A tryptophan sits exposed on a strand of CutA1, the divalent ion tolerance protein from Methanohalophilus, and the binding site spreads out around it. Such a broad aromatic face offers a binder something to pack against, but the surrounding surface is rich in acidic residues. The binder here is a nanobody, altered one or two residues at a time. Every structure and every binding result described on this page is a computed prediction; nothing has been measured.

Target sequence: MEFIIVYITTSDTVEARNIASELVSQGLVACVNMYPIRSVFMWEGEVNEDDEVVLFAKTTKNNFEPIRKLVRSIHSYELPAIVSWNIEGDSEFLEWISTSVSH

Starting nanobody: QVQLVESGGGLVQPGGSLRLSCVASGFTYDFRYSNWFRQAPGKEREFVAGVLKKTDTLYYADSVKGRFTVSRDDAKNTVYLQMNSLKPEDTGVYYCKRVVAKSGRKLWGQGTQVTVSS

Backbone model:
Amino acid sequence: MEFIIVYITTSDTVEARNIASELVSQGLVACVNMYPIRSVFMWEGEVNEDDEVVLFAKTTKNNFEPIRKLVRSIHSYELPAIVSWNIEGDSEFLEWISTSVSH
Amino acid sequence: QVQLVESGGGLVQPGGSLRLSCVASGFTYDFRYSNWFRQAPGKEREFVAGVLKKTDTLYYADSVKGRFTVSRDDAKNTVYLQMNSLKPEDTGVYYCKRVVAKSGRKLWGQGTQVTVSS
């Protein structure tokens, strides 16, 4: 079983809380950390800066595609960042993730 | 360049109603998330209400729930805030914020004054 963190950027705390709550309530993730961030990006030929809220969701790899579909369906952005990476960790914590996403 | 223009503010007695509008002028982006914020003198700007276009999900601050209604007219690229049963504590400058779907960039209007006083 592979464990992952899913990284999702959102426009603000209201959107972040809504997406995080939906992911947890559907049993797709064990928990979500929300962090305010400052983003720098190119838009219409200029460097732009804006505030965002990023989600770090702890889950298993088999849940990535259902998470991606759900997030795309409720996200304010046309193309939000939805990326993941494999994690290793304390075995009891990883087991807690696994039992939390028992779908 | 796109500008957000709020209108509909003014002076109203307690218990009265106002309807605010926020229209995007110039080149029109796809706005999938639109919000109203307000700021009283000496206070921080606070969230009031918002609408997510894709799911038609409505968000309200607890202080306005049941009294205010956010809505949108996509043909006019406009978002509205219907404010009923207004109270003196609703006094402030009301700002429209809209999120450009393609980039996530937030655009803010200049604000419209709402004053609730007898």
């Amino acid at each position: 079983m592979e464990f992952i963190i899913v990284y999702i950027t959102t426009s603000d705390t209201v959107e972040a809380r809504n997406i995080a709550s939906e992911l947890v309530s559907q049993g797709l993730v064990a928990c979500v950390n929300m962090y305010p961030i400052r983003s720098v990006f190119m838009w219409e030929g200029e460097v732009n800066e804006d505030d965002e809220v990023v989600l770090f969701a702890k889950t298993t790899k088999n849940n990535f595609e259902p998470i991606r579909k759900l997030v795309r369906s409720i996200h304010s952005y046309e193309l939000p960042a939805i990326v993941s990476w494999n994690i290793e960790g304390d075995s009891e914590f990883l087991e807690w993730i696994s039992t939390s996403v028992s779908h | 360049q796109v500008q957000l223009v709020e209108s509909g503010g003014g002076l109203v007695q307690p218990g009265g109603s106002l309807r605010l509008s926020c229209v995007a002028s110039g080149f029109t982006y796809d706005f999938r998330y639109s919000n109203w914020f307000r700021q009283a003198p000496g206070k921080e700007r606070e969230f009031v209400a918002g609408v997510l276009k894709k799911t038609d999900t409505l968000y309200y601050a607890d202080s306005v729930k049941g009294r205010f209604t956010v809505s949108r007219d996509d043909a006019k690229n406009t978002v509205y805030l219907q404010m009923n049963s207004l109270k003196p504590e609703d006094t402030g400058v009301y700002y429209c914020k809209r999120v450009v779907a393609k980039s996530g960039r937030k655009l803010w209007g200049q604000g419209t004054q709402v004053t609730v006083s007898s």

Numbering runs sequentially along each chain, so it does not follow an antibody scheme. The tryptophan is the target's Trp43, with Phe41 on a strand beside it. Asp12, Glu15, Glu44, Asp50 and Glu78 supply negative charge, while Val14, Asn18 and Ile74 lie on helices. In the starting model, the nanobody's CDR3 covers Trp43 and reaches Asp12 and Asp50 with Lys97 and Lys106. Its CDR1 and CDR2 lie over the helices and the loop around the target's Ser76. Each mutant below is built on the incumbent, the best design so far, and compared with it.

The first mutant is R105L, in CDR3. In the incumbent, the binder's Arg105 lies against the target's Trp43. In the presence of R105L, predicted binding to the target appears enhanced, and the mutation is carried forward. Leu105 now packs on the target's Phe41, while the binder's Lys102 moves onto Trp43. A likely reason is that an uncharged, greasy side chain suits the aromatic Phe41 better than a charged one does.

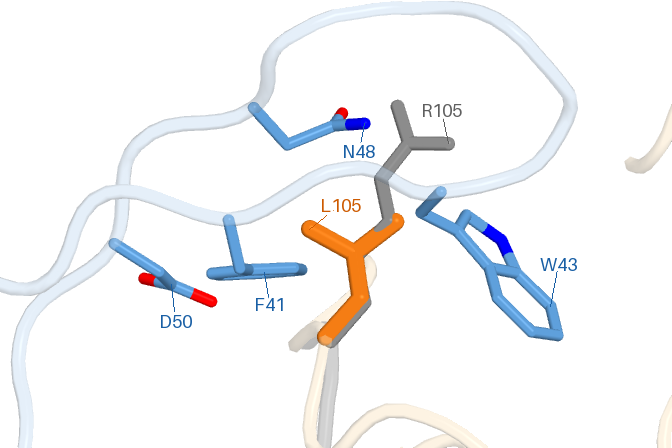
R105L in CDR3, with the old side chain in gray, the new one in orange and the target's Phe41, Trp43, Asn48 and Asp50 in blue. Throughout, dashed lines are the polar contacts of just the one model drawn; the discussion ignores those that don't recur across predictions.

Y33V changes CDR1. The binder's Tyr33 packs among the target's Ser11, Asp12, Glu15 and Ser76, and hydrogen-bonds to Asp12. The binder with Y33V should, by prediction, bind the target far less avidly than the incumbent, which stays in place. The model does not settle on a reliable placement for Val33, so there are no new contacts to interpret. Valine is smaller and cannot form the side-chain hydrogen bond, which probably accounts for much of the loss.

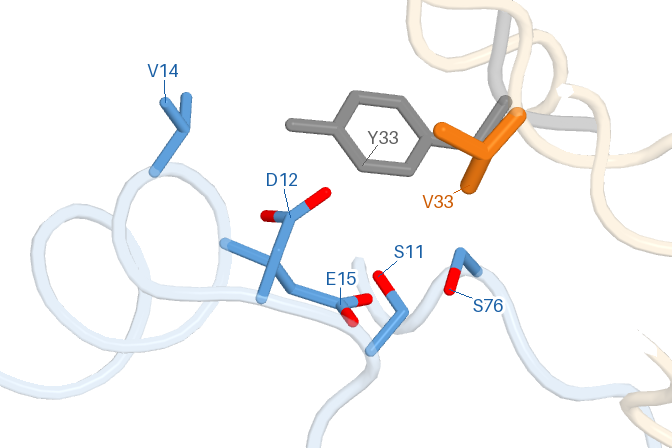
Y33V in CDR1, beside the target's Ser11, Asp12, Val14, Glu15 and Ser76.

K54M + K102E replaces two lysines. The binder's Lys54, in CDR2, hydrogen-bonds through its side chain to the backbone of the target's Arg72 and packs on Ser73. Lys102, in CDR3, packs on the target's Trp43 and Glu78. The predicted binding outcome for K54M + K102E, with the incumbent as the point of comparison, is a gain, and both mutations are kept. The new contacts are thin: Met54 only grazes the target's Ser73 and His75, Glu102 just reaches Glu78, and the binder's Leu52 loses its packing on Ser76. These contacts do not explain the gain, and the pair cannot be split into separate contributions.

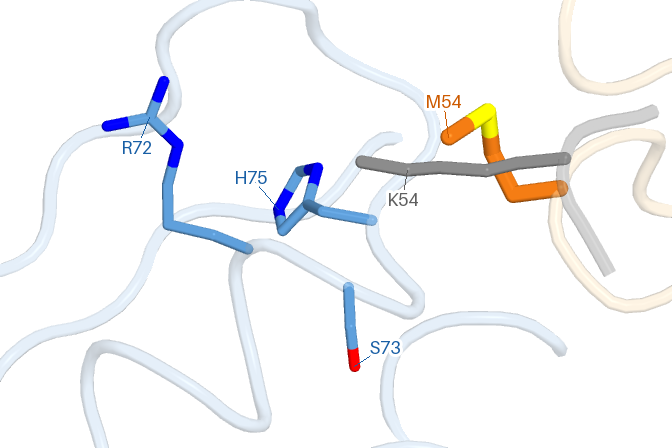
K54M in CDR2, beside the target's Arg72, Ser73 and His75.

Y33E + L105G returns to two positions already seen. Tyr33 still holds the target's Asp12 by a hydrogen bond and packs on Asp12, Glu15 and Ser76; Leu105 packs on the target's Phe41 and Asp50. Assessed as Y33E + L105G, the binder is predicted to underperform the incumbent by a wide margin, and neither mutation is kept. No dependable pose emerges for either new residue. Placing a negative Glu33 near the target's Asp12 and Glu15 probably causes repulsion, though glycine also strips away the side chain at 105, and the two effects are not separated.

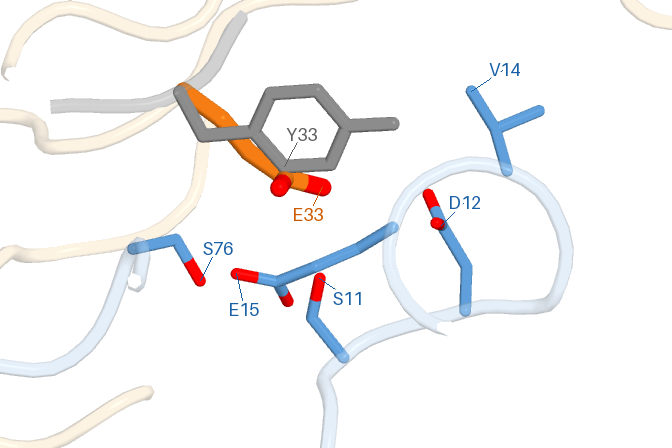
Y33E in CDR1, laid onto the earlier design's pose beside the target's Ser11, Asp12, Val14, Glu15 and Ser76.

L52R + V100L touches CDR2 and CDR3. The binder's Leu52 packs on the target's Ile74, and Val100 makes only slight contact with Trp43. The L52R + V100L variant shows reduced predicted binding to the target, and the incumbent is retained. Arg52 gains a salt bridge to the target's Glu15 and a hydrogen bond to the backbone of Ile74, and Leu100 packs on Trp43. Met54 and Thr55 also settle on Ile74. Meanwhile the binder's Tyr29 loses packing on the target's Glu44, Phe47 on Val14 and Tyr59 on Asn18. The new charge pairing apparently does not repay those losses, though either mutation may be responsible.

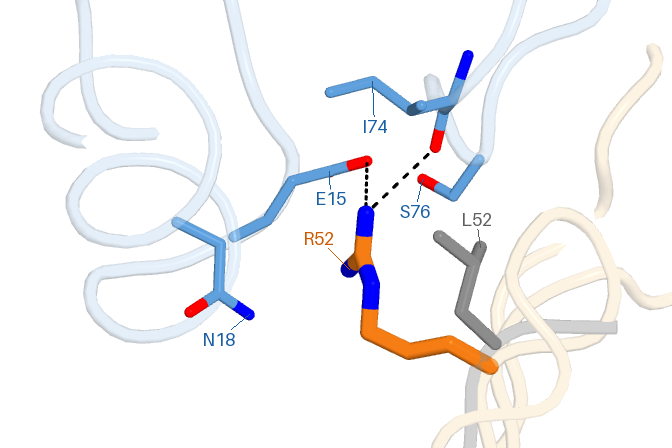
L52R in CDR2, beside the target's Glu15, Asn18, Ile74 and Ser76.

T55G + Y59F alters CDR2 twice. The binder's Thr55 barely meets the target's Ser73 and Ile74. Tyr59 packs on the target's Val14 and Asn18 and hydrogen-bonds to Asn18. In the presence of T55G + Y59F, binding to the target is predicted to be enhanced, so this mutant becomes the incumbent. Phe59 keeps the packing on Val14 and Asn18 but gives up the hydrogen bond, and Gly55 only brushes Ser73. Elsewhere, Tyr33 adds packing on the target's Ser11, Met54 packs on Ser73, and Leu52 shifts from Ile74 to Ser76. The hydrogen bond at 59 seems dispensable when the aromatic ring remains, but the credit cannot be divided between the two mutations.

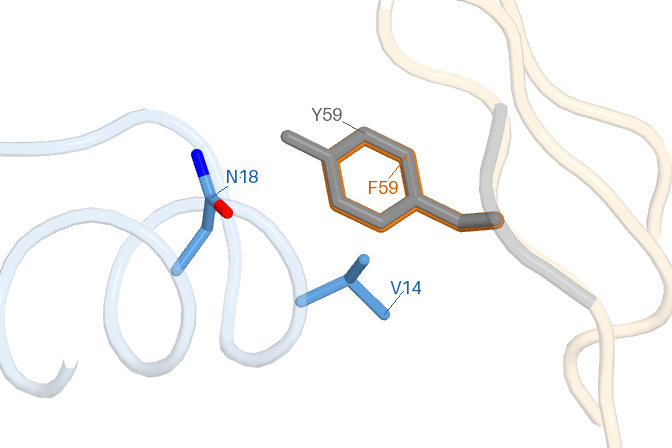
Y59F in CDR2, beside the target's Val14 and Asn18.

E102P stands alone in CDR3, where the binder's Glu102 packs on the target's Trp43. The binder with E102P should bind the target much less avidly than the incumbent, according to the prediction, and it is set aside. Pro102 makes backbone hydrogen bonds with the target's Glu78 and Leu79, and Ser103 reaches the backbone of Leu79. Leu52 packs on Ile74 and Ala101 on Trp43. In exchange, the binder's Tyr29 loses both its hydrogen bond to and its packing on Glu44, and Tyr33 leaves Ser11. Proline's rigid ring may reshape the loop in a way that disturbs these distant contacts.

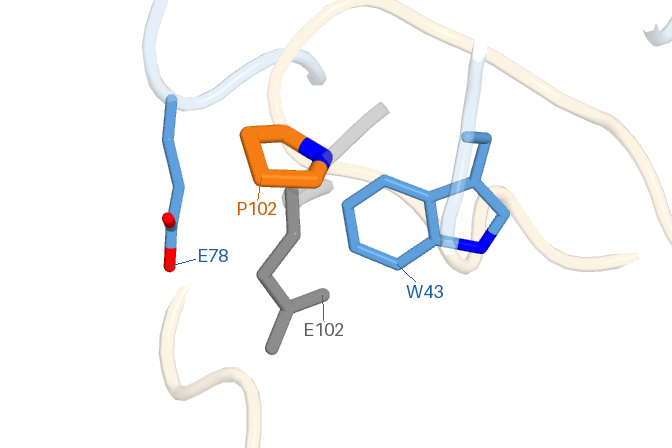
E102P in CDR3, beside the target's Trp43 and Glu78.

G55F + F59V goes back to CDR2. Gly55 barely touches the target's Ser73, while Phe59 packs on Val14 and Asn18. The predicted outcome for G55F + F59V, measured against the incumbent, is a large loss, and the incumbent holds. Phe55 gains packing on the target's Ile74, but Val59 reaches only Val14, and Leu52 no longer packs on Ser76. The smaller valine plausibly covers too little of the helix, although the bulky Phe55 may contribute.

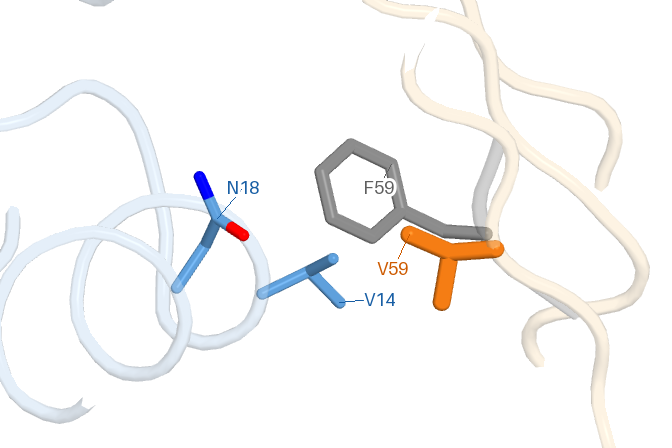
F59V in CDR2, beside the target's Val14 and Asn18.

R32K + L105F joins CDR1 and CDR3. The binder's Arg32 packs on the target's Ser76 and Glu78, and Leu105 packs on Phe41 and Asn48. Assessed as R32K + L105F, the binder is predicted to fall far short of the incumbent, so both mutations are dropped. Lys32 keeps Ser76 but loses Glu78. Phe105 holds Phe41 and Asn48 and adds Asp50, while Met54 comes away from Ile74. The shorter reach to Glu78 may matter, but the contacts alone hardly explain so large a drop.

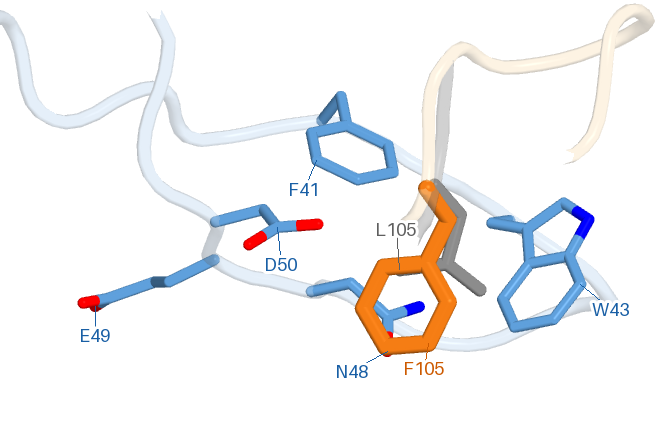
L105F in CDR3, beside the target's Phe41, Trp43, Asn48, Glu49 and Asp50.

E102Y + L105K changes two CDR3 positions: Glu102, which packs on the target's Trp43, and Leu105, which packs on Phe41 and Asn48. The E102Y + L105K variant shows reduced predicted binding, a plain loss, and is not adopted. Tyr102 merely skims the target's Glu78. Lys105 packs on Phe41 and Trp43 and hydrogen-bonds to Asn48, while Tyr29 loses its packing on Glu44. Setting a charged lysine against aromatic residues is a plausible cost, but Tyr102 could be at fault too.

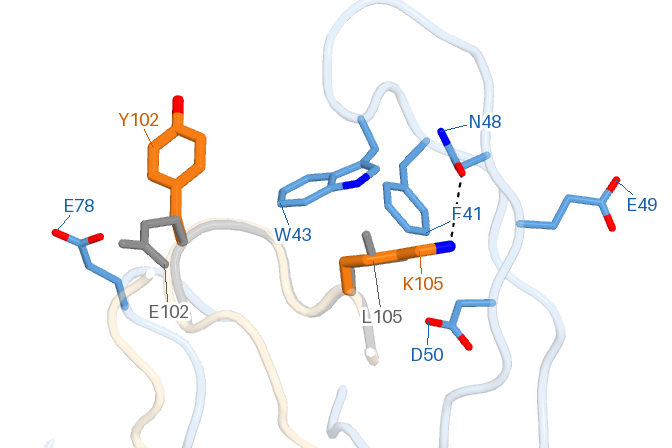
L105K and E102Y in CDR3, beside the target's Phe41, Trp43, Asn48, Glu49, Asp50 and Glu78.

R32M + S103Y affects Arg32, which packs on the target's Ser76 and Glu78, and Ser103, which packs on Trp43. In the presence of R32M + S103Y, predicted binding appears strongly diminished, and the incumbent remains. Neither new side chain can be placed with confidence. Methionine lacks the positive charge that suits a neighbor like Glu78, but the larger Tyr103 may be just as disruptive.

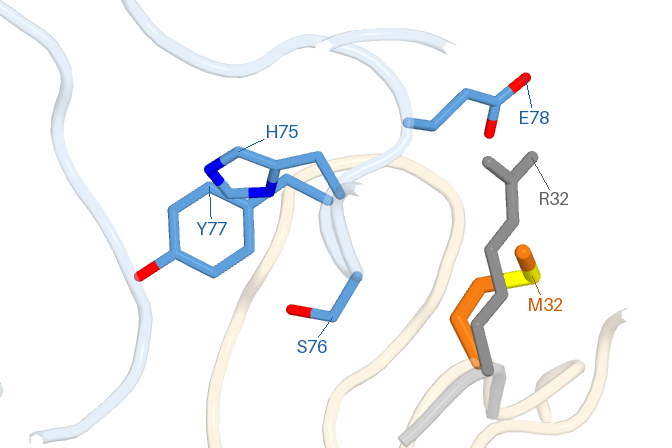
R32M in CDR1, beside the target's His75, Ser76, Tyr77 and Glu78.

L52Q + A101M pairs CDR2 with CDR3. Leu52 packs on the target's Ser76; Ala101 packs on Tyr77 and shares a backbone hydrogen bond with Glu78. The binder with L52Q + A101M should bind far less avidly than the incumbent, by prediction, and is rejected. Its modelled interface is too uncertain to show what replaces those contacts. The longer Met101 may crowd a tight spot, but polar Gln52 is an equally open explanation.

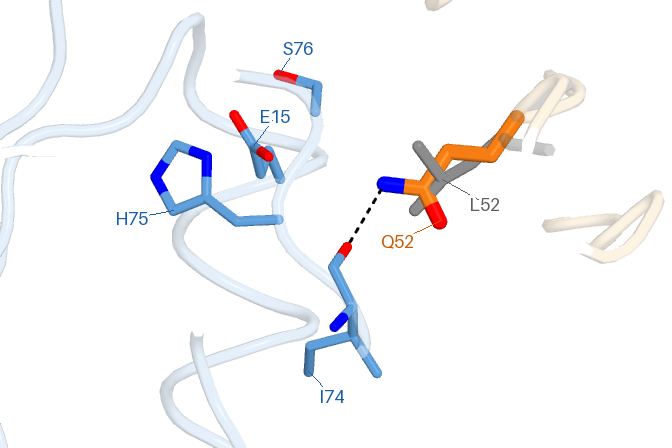
L52Q in CDR2, beside the target's Glu15, Ile74, His75 and Ser76.

E102P + G104A combines a proline seen before with a new change. Glu102 packs on the target's Trp43, and Gly104 lightly touches Asp50 and Tyr77. The predicted outcome for E102P + G104A, against the incumbent, is a large loss, and nothing is carried forward. The model gives no trustworthy placement for either residue. Since E102P alone is also predicted to cost a great deal, the proline is probably enough to account for this; what G104A does by itself remains unknown.

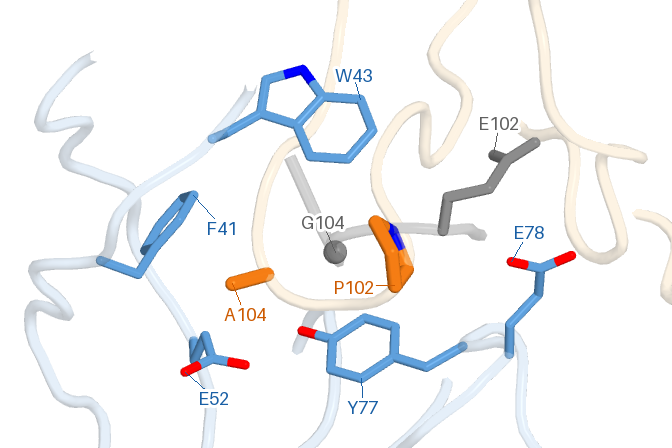
E102P and G104A in CDR3, beside the target's Phe41, Trp43, Glu52, Tyr77 and Glu78.

N35D is a single mutation in CDR1, where the binder's Asn35 hydrogen-bonds to the target's Asp12. Assessed as N35D, the binder is predicted to underperform the incumbent badly, and Asn35 stays. No reliable pose is available for Asp35. The likely problem is repulsion, because the mutation sets one negative charge against another.

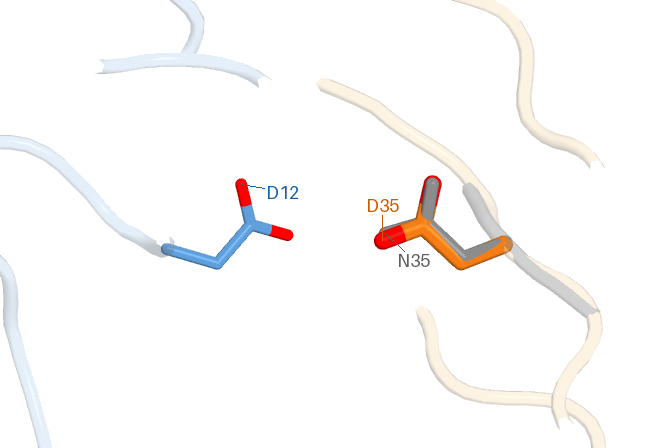
N35D in CDR1, laid onto the earlier design's pose beside the target's Asp12.

L52E tests CDR2 alone, replacing the Leu52 that packs on the target's Ser76. The L52E variant shows severely reduced predicted binding to the target, leaving the incumbent unchanged. Glu52 scarcely touches Ile74. Val99 picks up packing on Ser76, but Tyr33 loses its contacts with Ser11 and Asp12, including the hydrogen bond. A negative side chain is probably unwelcome so near the target's acidic Glu15 and Asp12.

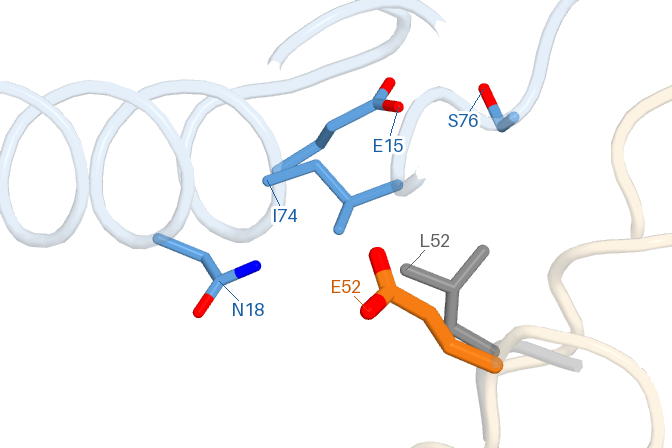
L52E in CDR2, beside the target's Glu15, Asn18, Ile74 and Ser76.

L52N also replaces Leu52 and its packing on the target's Ser76. In the presence of L52N, binding is predicted to be greatly diminished, and the mutation is discarded. Asn52 has no confidently modelled position. Asparagine is both shorter and more polar than leucine, so it probably makes a poorer packing partner here.

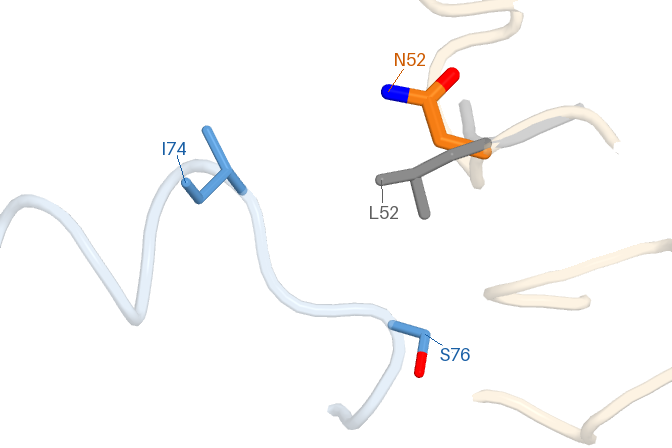
L52N in CDR2, laid onto the earlier design's pose beside the target's Ile74 and Ser76.

The best design overall is therefore the T55G + Y59F mutant, which also carries R105L and K54M + K102E. It is predicted to bind far better than the starting nanobody, with a confidently modelled interface.

Final nanobody: QVQLVESGGGLVQPGGSLRLSCVASGFTYDFRYSNWFRQAPGKEREFVAGVLKMGDTLFYADSVKGRFTVSRDDAKNTVYLQMNSLKPEDTGVYYCKRVVAESGLKLWGQGTQVTVSS

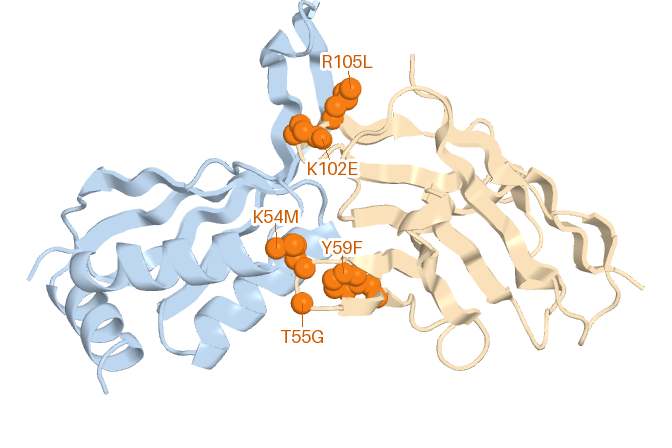
The whole final complex, with the target in pale blue, the binder in pale orange and the side chains that differ from the start, at 54, 55, 59, 102 and 105, as orange spheres.

What this target appears to want is a binder that packs well and respects its acidic surface. The predictions favor keeping Tyr33 and Asn35 in CDR1, both hydrogen-bonded to the target's Asp12; valine at 33 and aspartate at 35 are each costly on their own. At 52, they favor leucine: glutamate and asparagine fail alone, and arginine and glutamine fail in pairs. At 59, an aromatic ring over the target's Val14 and Asn18 looks sound, though both changes there came with one at 55.

In CDR3, leucine at 105 is a clear predicted improvement over arginine beside Phe41. Glycine, phenylalanine and lysine there all appear only in losing pairs, so their own effects are uncertain. Glu102 arrives in a favorable pair, while proline at 102 is best avoided. Arg32, Ala101 and Ser103 are also worth keeping, with less certainty, since their replacements were tested only in pairs. Lys97 and Lys106 form salt bridges with the target's Asp12 and Asp50; they were never varied, but their charge suits those partners. Above all, the predictions advise against adding negative charge near Asp12 and Glu15, and against assuming that a new salt bridge or hydrogen bond will make up for lost packing.